User: A tryptophan on a helix, right beside a phenylalanine, marks this site on a STAS/SEC14 domain-containing protein from Burkholderiales.

Target: MSIISTHDWPIVHYQMPDHVSDADADGVIAQLDAVLARGAKFVLIFSGAELPRDSAHFMKLYAQWSKRTLAEQRKWCLGAVRIEPDERKRNAFWRKALIYVMSSRSPYPYKIVADKDAALAQANHWLAA

Starting minibinder: SKKKLFKKFVKIIRQMVKILDENEDHPDEPINKYVKEVAEKDPEVAGVVSDIATEVRFFYYFI

Modelled complex:
Amino acid sequence: MSIISTHDWPIVHYQMPDHVSDADADGVIAQLDAVLARGAKFVLIFSGAELPRDSAHFMKLYAQWSKRTLAEQRKWCLGAVRIEPDERKRNAFWRKALIYVMSSRSPYPYKIVADKDAALAQANHWLAA
Amino acid sequence: SKKKLFKKFVKIIRQMVKILDENEDHPDEPINKYVKEVAEKDPEVAGVVSDIATEVRFFYYFI
Repeated sequence: MSIISTHDWPIVHYQMPDHVSDADADGVIAQLDAVLARGAKFVLIFSGAELPRDSAHFMKLYAQWSKRTLAEQRKWCLGAVRIEPDERKRNAFWRKALIYVMSSRSPYPYKIVADKDAALAQANHWLAA
Repeated sequence: SKKKLFKKFVKIIRQMVKILDENEDHPDEPINKYVKEVAEKDPEVAGVVSDIATEVRFFYYFI
């Protein structure tokens, strides 16, 4: 199971599936490790809307991976862009509270945009800095 | 007021983060239970609390 595309490196496309089986979980974590192992700056574009359902084993491994690799994420990831076409969700007032609570925990900048063109523009902006 | 609403969202989000911190092995059930409880008790936020939980989890795991 592949959830990461590096064909456009240093732009890394990330699409979380609806479900990650226990059998697939280690392979998905290995994909995440491989991105960091390249040892070069990159930007993430998330095109999925939600985290996988009924995937408790994977979510545990993912949480452990995230904590283990925090320093590497901070070093190599220039930022992440989430594509959310629904204006209500993208511009929702509660997102101000989300950023307020969560920003100190994030290893890189996070932006939410309407579409792929806006995501590419943001990614290229970070890469040019 | 927007200030009161902002503080309410902050409390909800902090509670969700606390639940995730305390339930690393089994986060889905406690989060879903909390979302249901908030939606039942607070009509002002009921329409968005599920979306908030999704984004909190997304943010939480991408630190």

How do they fit together?

Model: Every complex here is a computed model, and every outcome is predicted from those models, not measured. The binder's first helix lies along the target helix running from F93 to R105. Its third helix meets the tryptophan, target W94, and reaches toward target R82 and F46.

User: What does I13F/Y61M do?

Model: The predicted effect is neutral, so the starting design remains the template, the best design so far on which each mutant is built. Binder F13 adds contact with target W94. Binder M61 keeps target M59 and Y62 but loses L51, A63 and a backbone hydrogen bond to S66. Gain and loss may cancel.

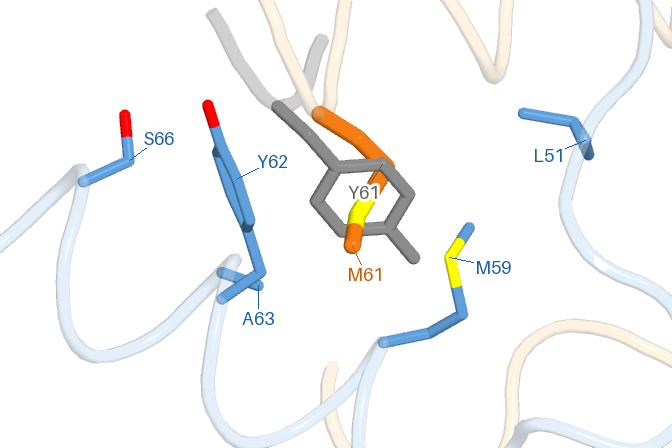
Y61M, with the old side chain gray, the new one orange, and target L51, M59, Y62, A63 and S66 blue. These views use one predicted model apiece and draw its polar contacts as dashes; the discussion ignores those that don't recur across predictions.

User: And F9Q/F62A?

Model: This mutant outperforms the template in silico and replaces it. On the first helix, binder Q9 keeps target W94 but releases F93. Near the C-terminus, A62 only grazes the target, where phenylalanine lay against target Y14, F46 and Y62. Reduced packing does not explain the gain, and neither substitution can be credited alone.

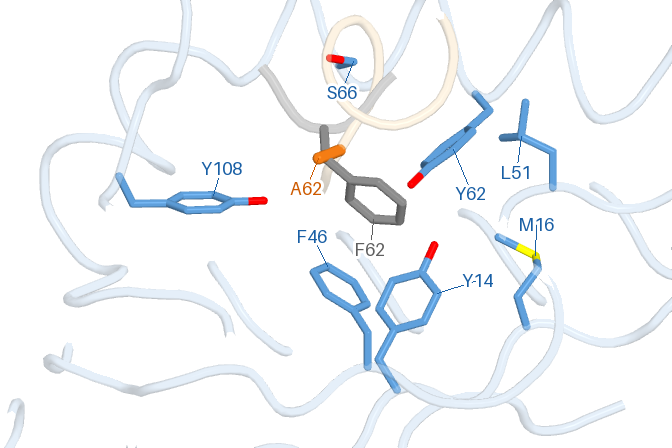
F62A beside target Y14, F46 and Y62.

User: What about I12V/R14K in the first helix?

Model: The prediction is essentially unchanged, and neither is kept. Binder position 12 has no lasting target contact with either side chain, while K14 rests against target V101 as arginine does.

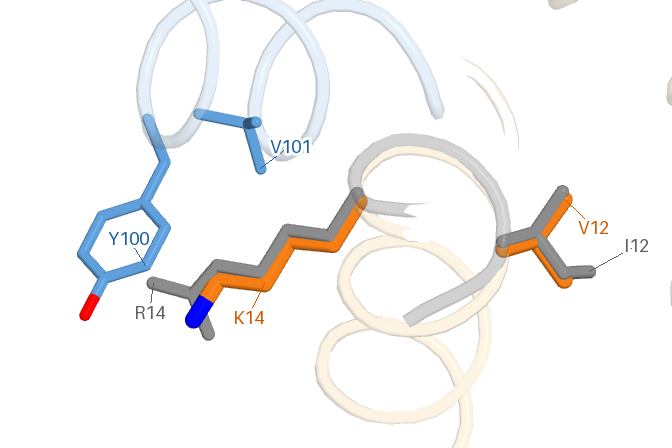
R14K and I12V with target Y100 and V101.

User: How does E55K/F59L fare?

Model: It underperforms badly in silico and is dropped. In the third helix, binder E55 forms salt bridges with target R82 and R95. Lysine pairs with target E50 instead, giving up both bridges and bringing positive charge near R82. Binder L59 retains target L98, M102 and Y110, so charge reversal is the likelier cause.

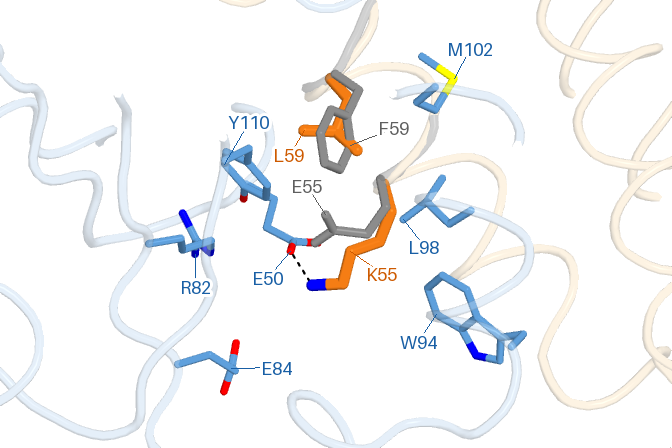
E55K/F59L among target E50, R82, W94, L98, M102 and Y110.

User: What comes of R14F/D28V?

Model: No real predicted change, so the template stays. Binder F14 still touches target V101. In the second helix, V28 settles against target R53 and M59, where aspartate hardly reached the surface, but binder Y61 loses target M59, perhaps offsetting that.

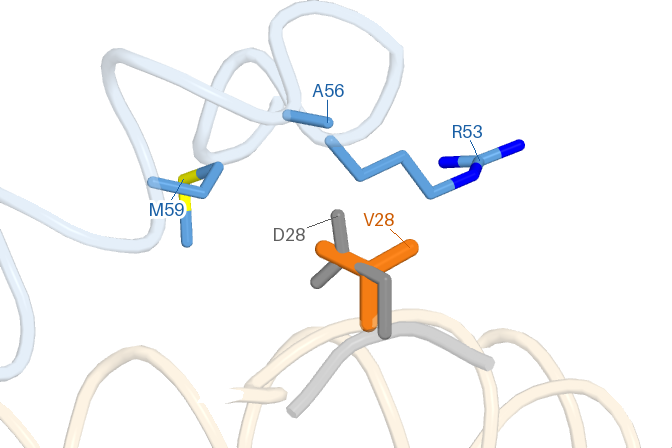
D28V near target R53, A56 and M59.

User: And I52W/F58I, both in the third helix?

Model: The predicted effect is strongly negative, and the pair is discarded. Binder F58 lies against target F46, E50, R82 and Y110, whereas isoleucine reaches only target L51. Binder W52 still meets target W94, but binder V48 and D51 lose it. Both a vacated ring site and crowding around the target tryptophan could contribute.

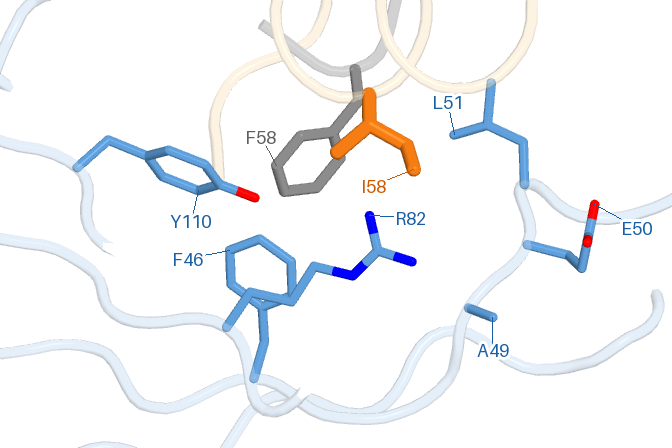
F58I with target F46, E50, L51, R82 and Y110.

User: What happens with K2R/A62F?

Model: The predicted effect is positive, making this the new template, with Q9 carried along. Binder R2 touches target F93 just as lysine does. The restored binder F62 nestles among target M16, F46, P52, F58, M59 and Y62, and its backbone hydrogen-bonds to target Y108. Filling that hydrophobic pocket plausibly explains the gain, though the substitutions arrive together.

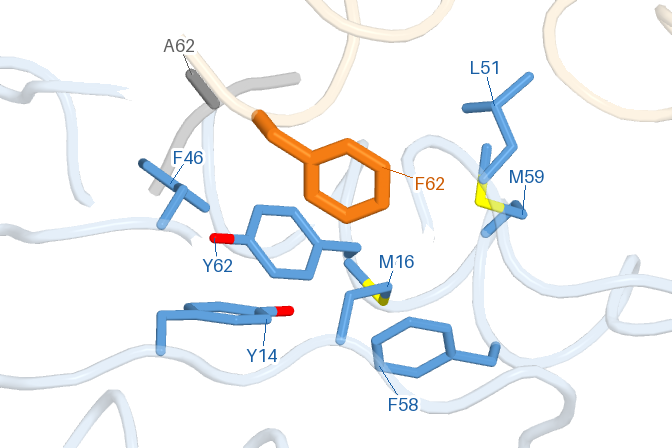
A62F amid target M16, F46, F58, M59 and Y62.

User: How about F59V/I63V?

Model: It comes out level in silico and is not adopted. Binder V59 keeps target M102 and Y110 but loses S106; terminal V63 loses target F46 but keeps its backbone hydrogen bond to Y108. The smaller hydrophobic side chains apparently preserve enough packing.

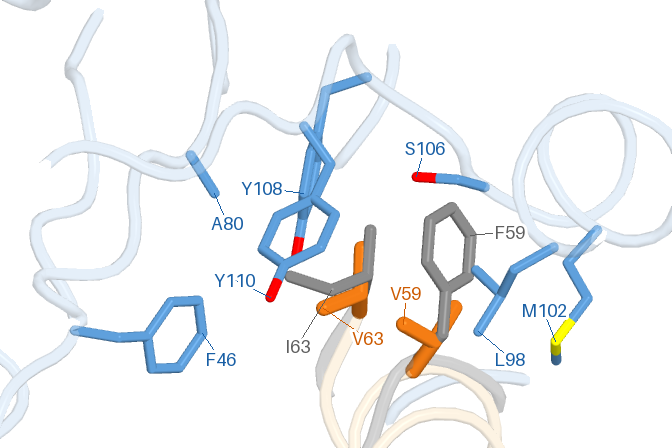
I63V and F59V with target F46, M102, S106, Y108 and Y110.

User: And H26D/R57Q?

Model: The predicted effect is again neutral, leaving the template in place. Binder loop position 26 makes no persistent target contact either way. Binder Q57 lies against target L51 as arginine does, suggesting that this contact needs no charge.

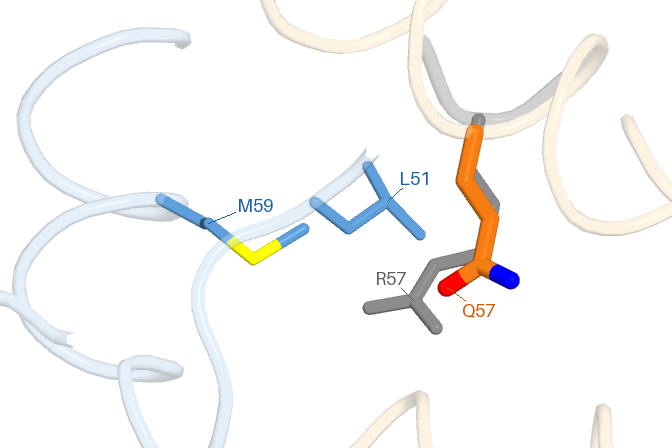
R57Q beside target L51 and M59.

User: What does R2E/F59Y do?

Model: It matches the template in silico, and neither substitution is retained. Binder E2 still touches target F93 despite the reversed charge. Binder Y59 keeps target M102, S106 and Y110, so there seems to be room for its hydroxyl.

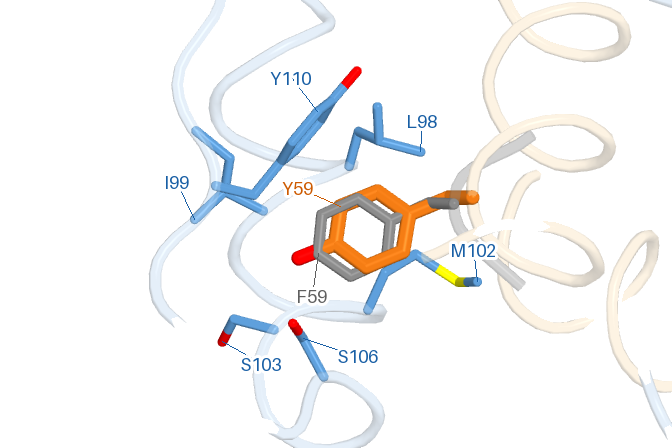
F59Y with target L98, M102, S106 and Y110.

User: What about Q9L/F59M?

Model: This mutant underperforms in silico and is set aside. Binder L9 adds target F93 and A97 to W94, while binder M59 trades target S106 for L98. Nearby, binder F58 loses target F46. Since position 59 accepts valine and tyrosine in other mutants, a preference for polar glutamine at 9 is plausible, although its contacts do not show why.

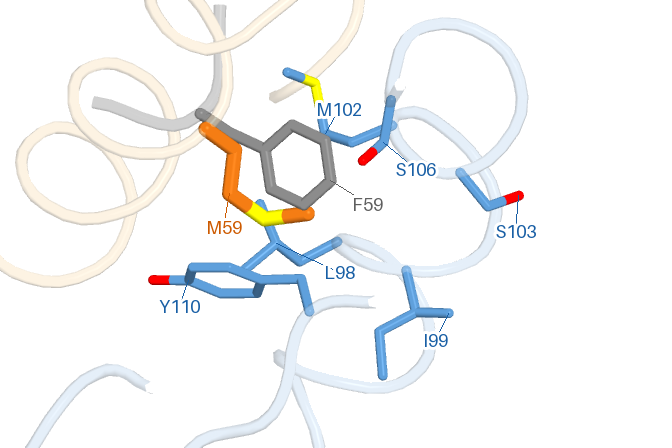
F59M among target L98, M102, S106 and Y110.

User: How does R2L/D25Q compare?

Model: The prediction hardly moves, and the template stands. Binder L2 keeps target F93. In the binder's loop, Q25 replaces a salt bridge to target K60 with simple packing, suggesting that this ion pair contributes little.

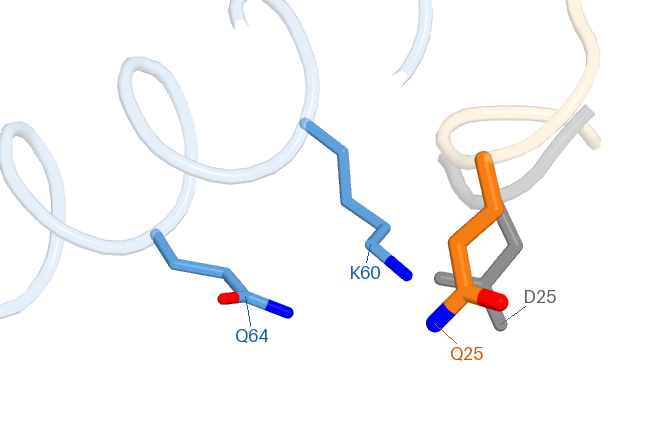
D25Q near target K60 and Q64.

User: And R2K/I63V, at the two ends?

Model: There is no appreciable predicted effect, so neither carries forward. Binder K2 stays on target F93. Binder V63 again loses target F46 while keeping Y108 and Y110, including the backbone hydrogen bond, which needs no particular side chain.

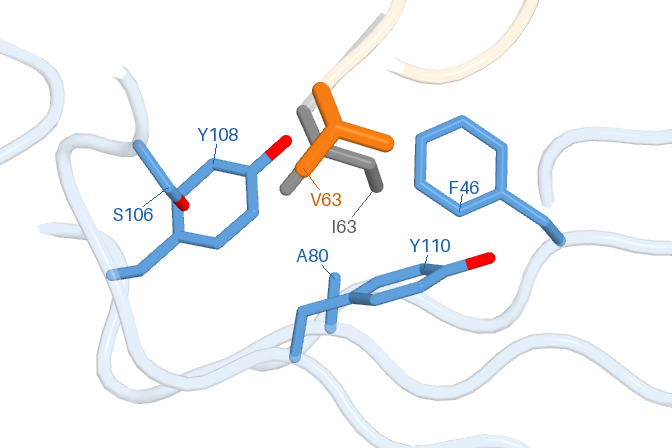
I63V beside target F46, Y108 and Y110.

User: What comes of F58G/F62L?

Model: It underperforms by a wide margin in silico and is rejected. Binder G58 only brushes target E50 and L51, and glycine may also destabilize the helix. Binder L62 keeps target F46 and the hydrogen bond to Y108 but leaves most of the pocket. Binder E55 also loses its bridge to target R82, so removing both rings may unseat the third helix.

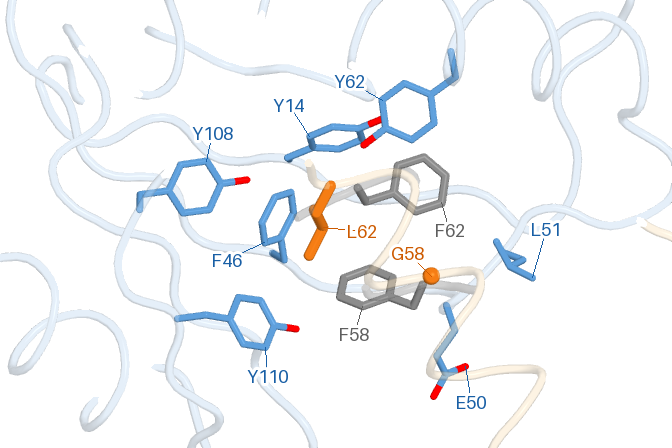
F62L and F58G with target F46, E50, L51, Y62, Y108 and Y110.

User: How about I52M/Y60D?

Model: The predicted effect is negative; the template is unchanged. Binder M52 still meets target W94, and D60 swaps tyrosine's packing against target R105 for a salt bridge. Meanwhile, binder F62 loses target F46 and its hydrogen bond to Y108. The new ion pair may not repay the lost packing, or flexible methionine may fit less well.

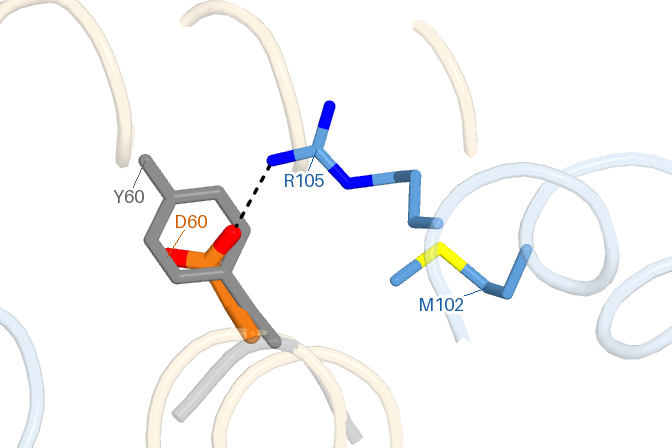
Y60D beside target M102 and R105.

User: What happens with F6R/I52K?

Model: A large negative effect is predicted, and neither is kept. Binder F6 spans target F93, K96, A97 and Y100, while arginine retains only F93. Binder K52 puts a charge against target W94, and binder E55 loses both that tryptophan and its bridge to target R82. Either new charge could disturb a largely hydrophobic contact.

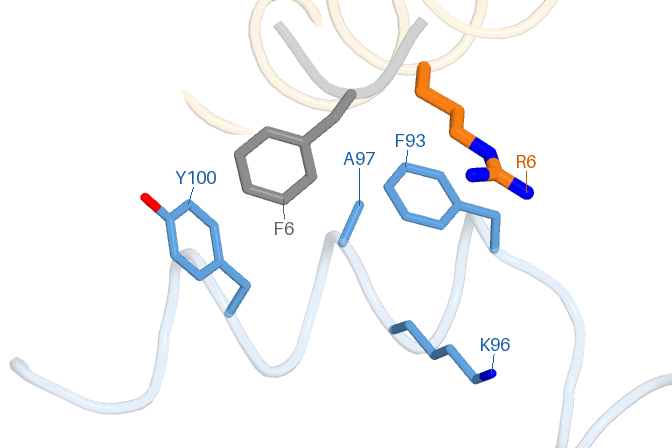
F6R with target F93, K96, A97 and Y100.

User: And I52R/Y61F?

Model: In silico, it underperforms severely and is dropped. Binder F61 keeps tyrosine's contacts with target M59 and A63. Binder R52 touches target W94 and hydrogen-bonds to the backbone of target R88, yet binder V48 loses W94 and binder E55 again loses its bridge to target R82. The parallel with lysine suggests that a long, positive side chain fits poorly at 52.

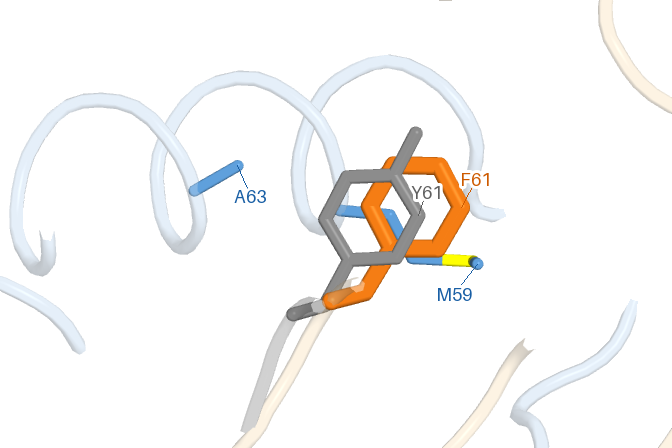
Y61F beside target M59 and A63.

User: Which design is best overall?

Model: The template carrying K2R/F9Q, with F62 restored: SRKKLFKKQVKIIRQMVKILDENEDHPDEPINKYVKEVAEKDPEVAGVVSDIATEVRFFYYFI

It far outperforms the starting design in silico, and its interface is confidently predicted. Because mutants with lysine, glutamate or leucine at binder position 2 come out level with it, F9Q is the likelier source of the gain, though it is never tested alone.

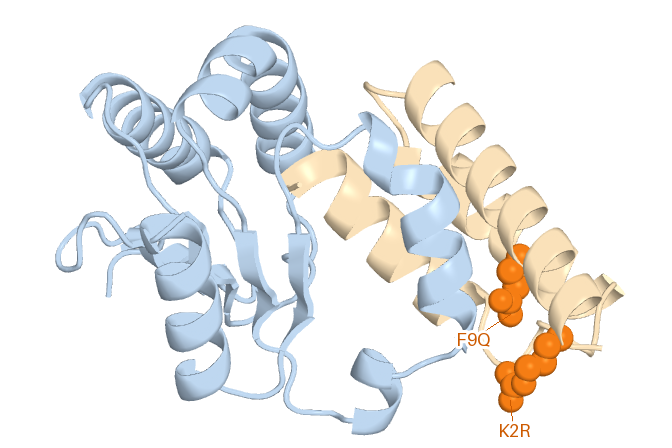
The final complex, with the target pale blue, the binder pale orange, and the K2R and F9Q side chains as orange spheres.

User: So what does this target want from a binder?

Model: The predictions favor a third helix with aromatic rings at binder positions 58 and 62, filling the hydrophobic region around target F46. They also favor glutamate at 55 to pair with target R82 and R95, and a compact hydrophobic residue such as isoleucine at 52 against target W94. On the first helix, they favor phenylalanine at 6 across target F93 to Y100, and apparently glutamine at 9 over phenylalanine or leucine.

Binder positions 2, 14, 25 and 57 look permissive, and 59 and 63 accept valine. All of this is inferred from paired substitutions, but the predictions argue against positive charge at binder 6, 52 or 55, extra bulk at 52, aspartate at 60, and removing the ring at 58, especially together with the one at 62.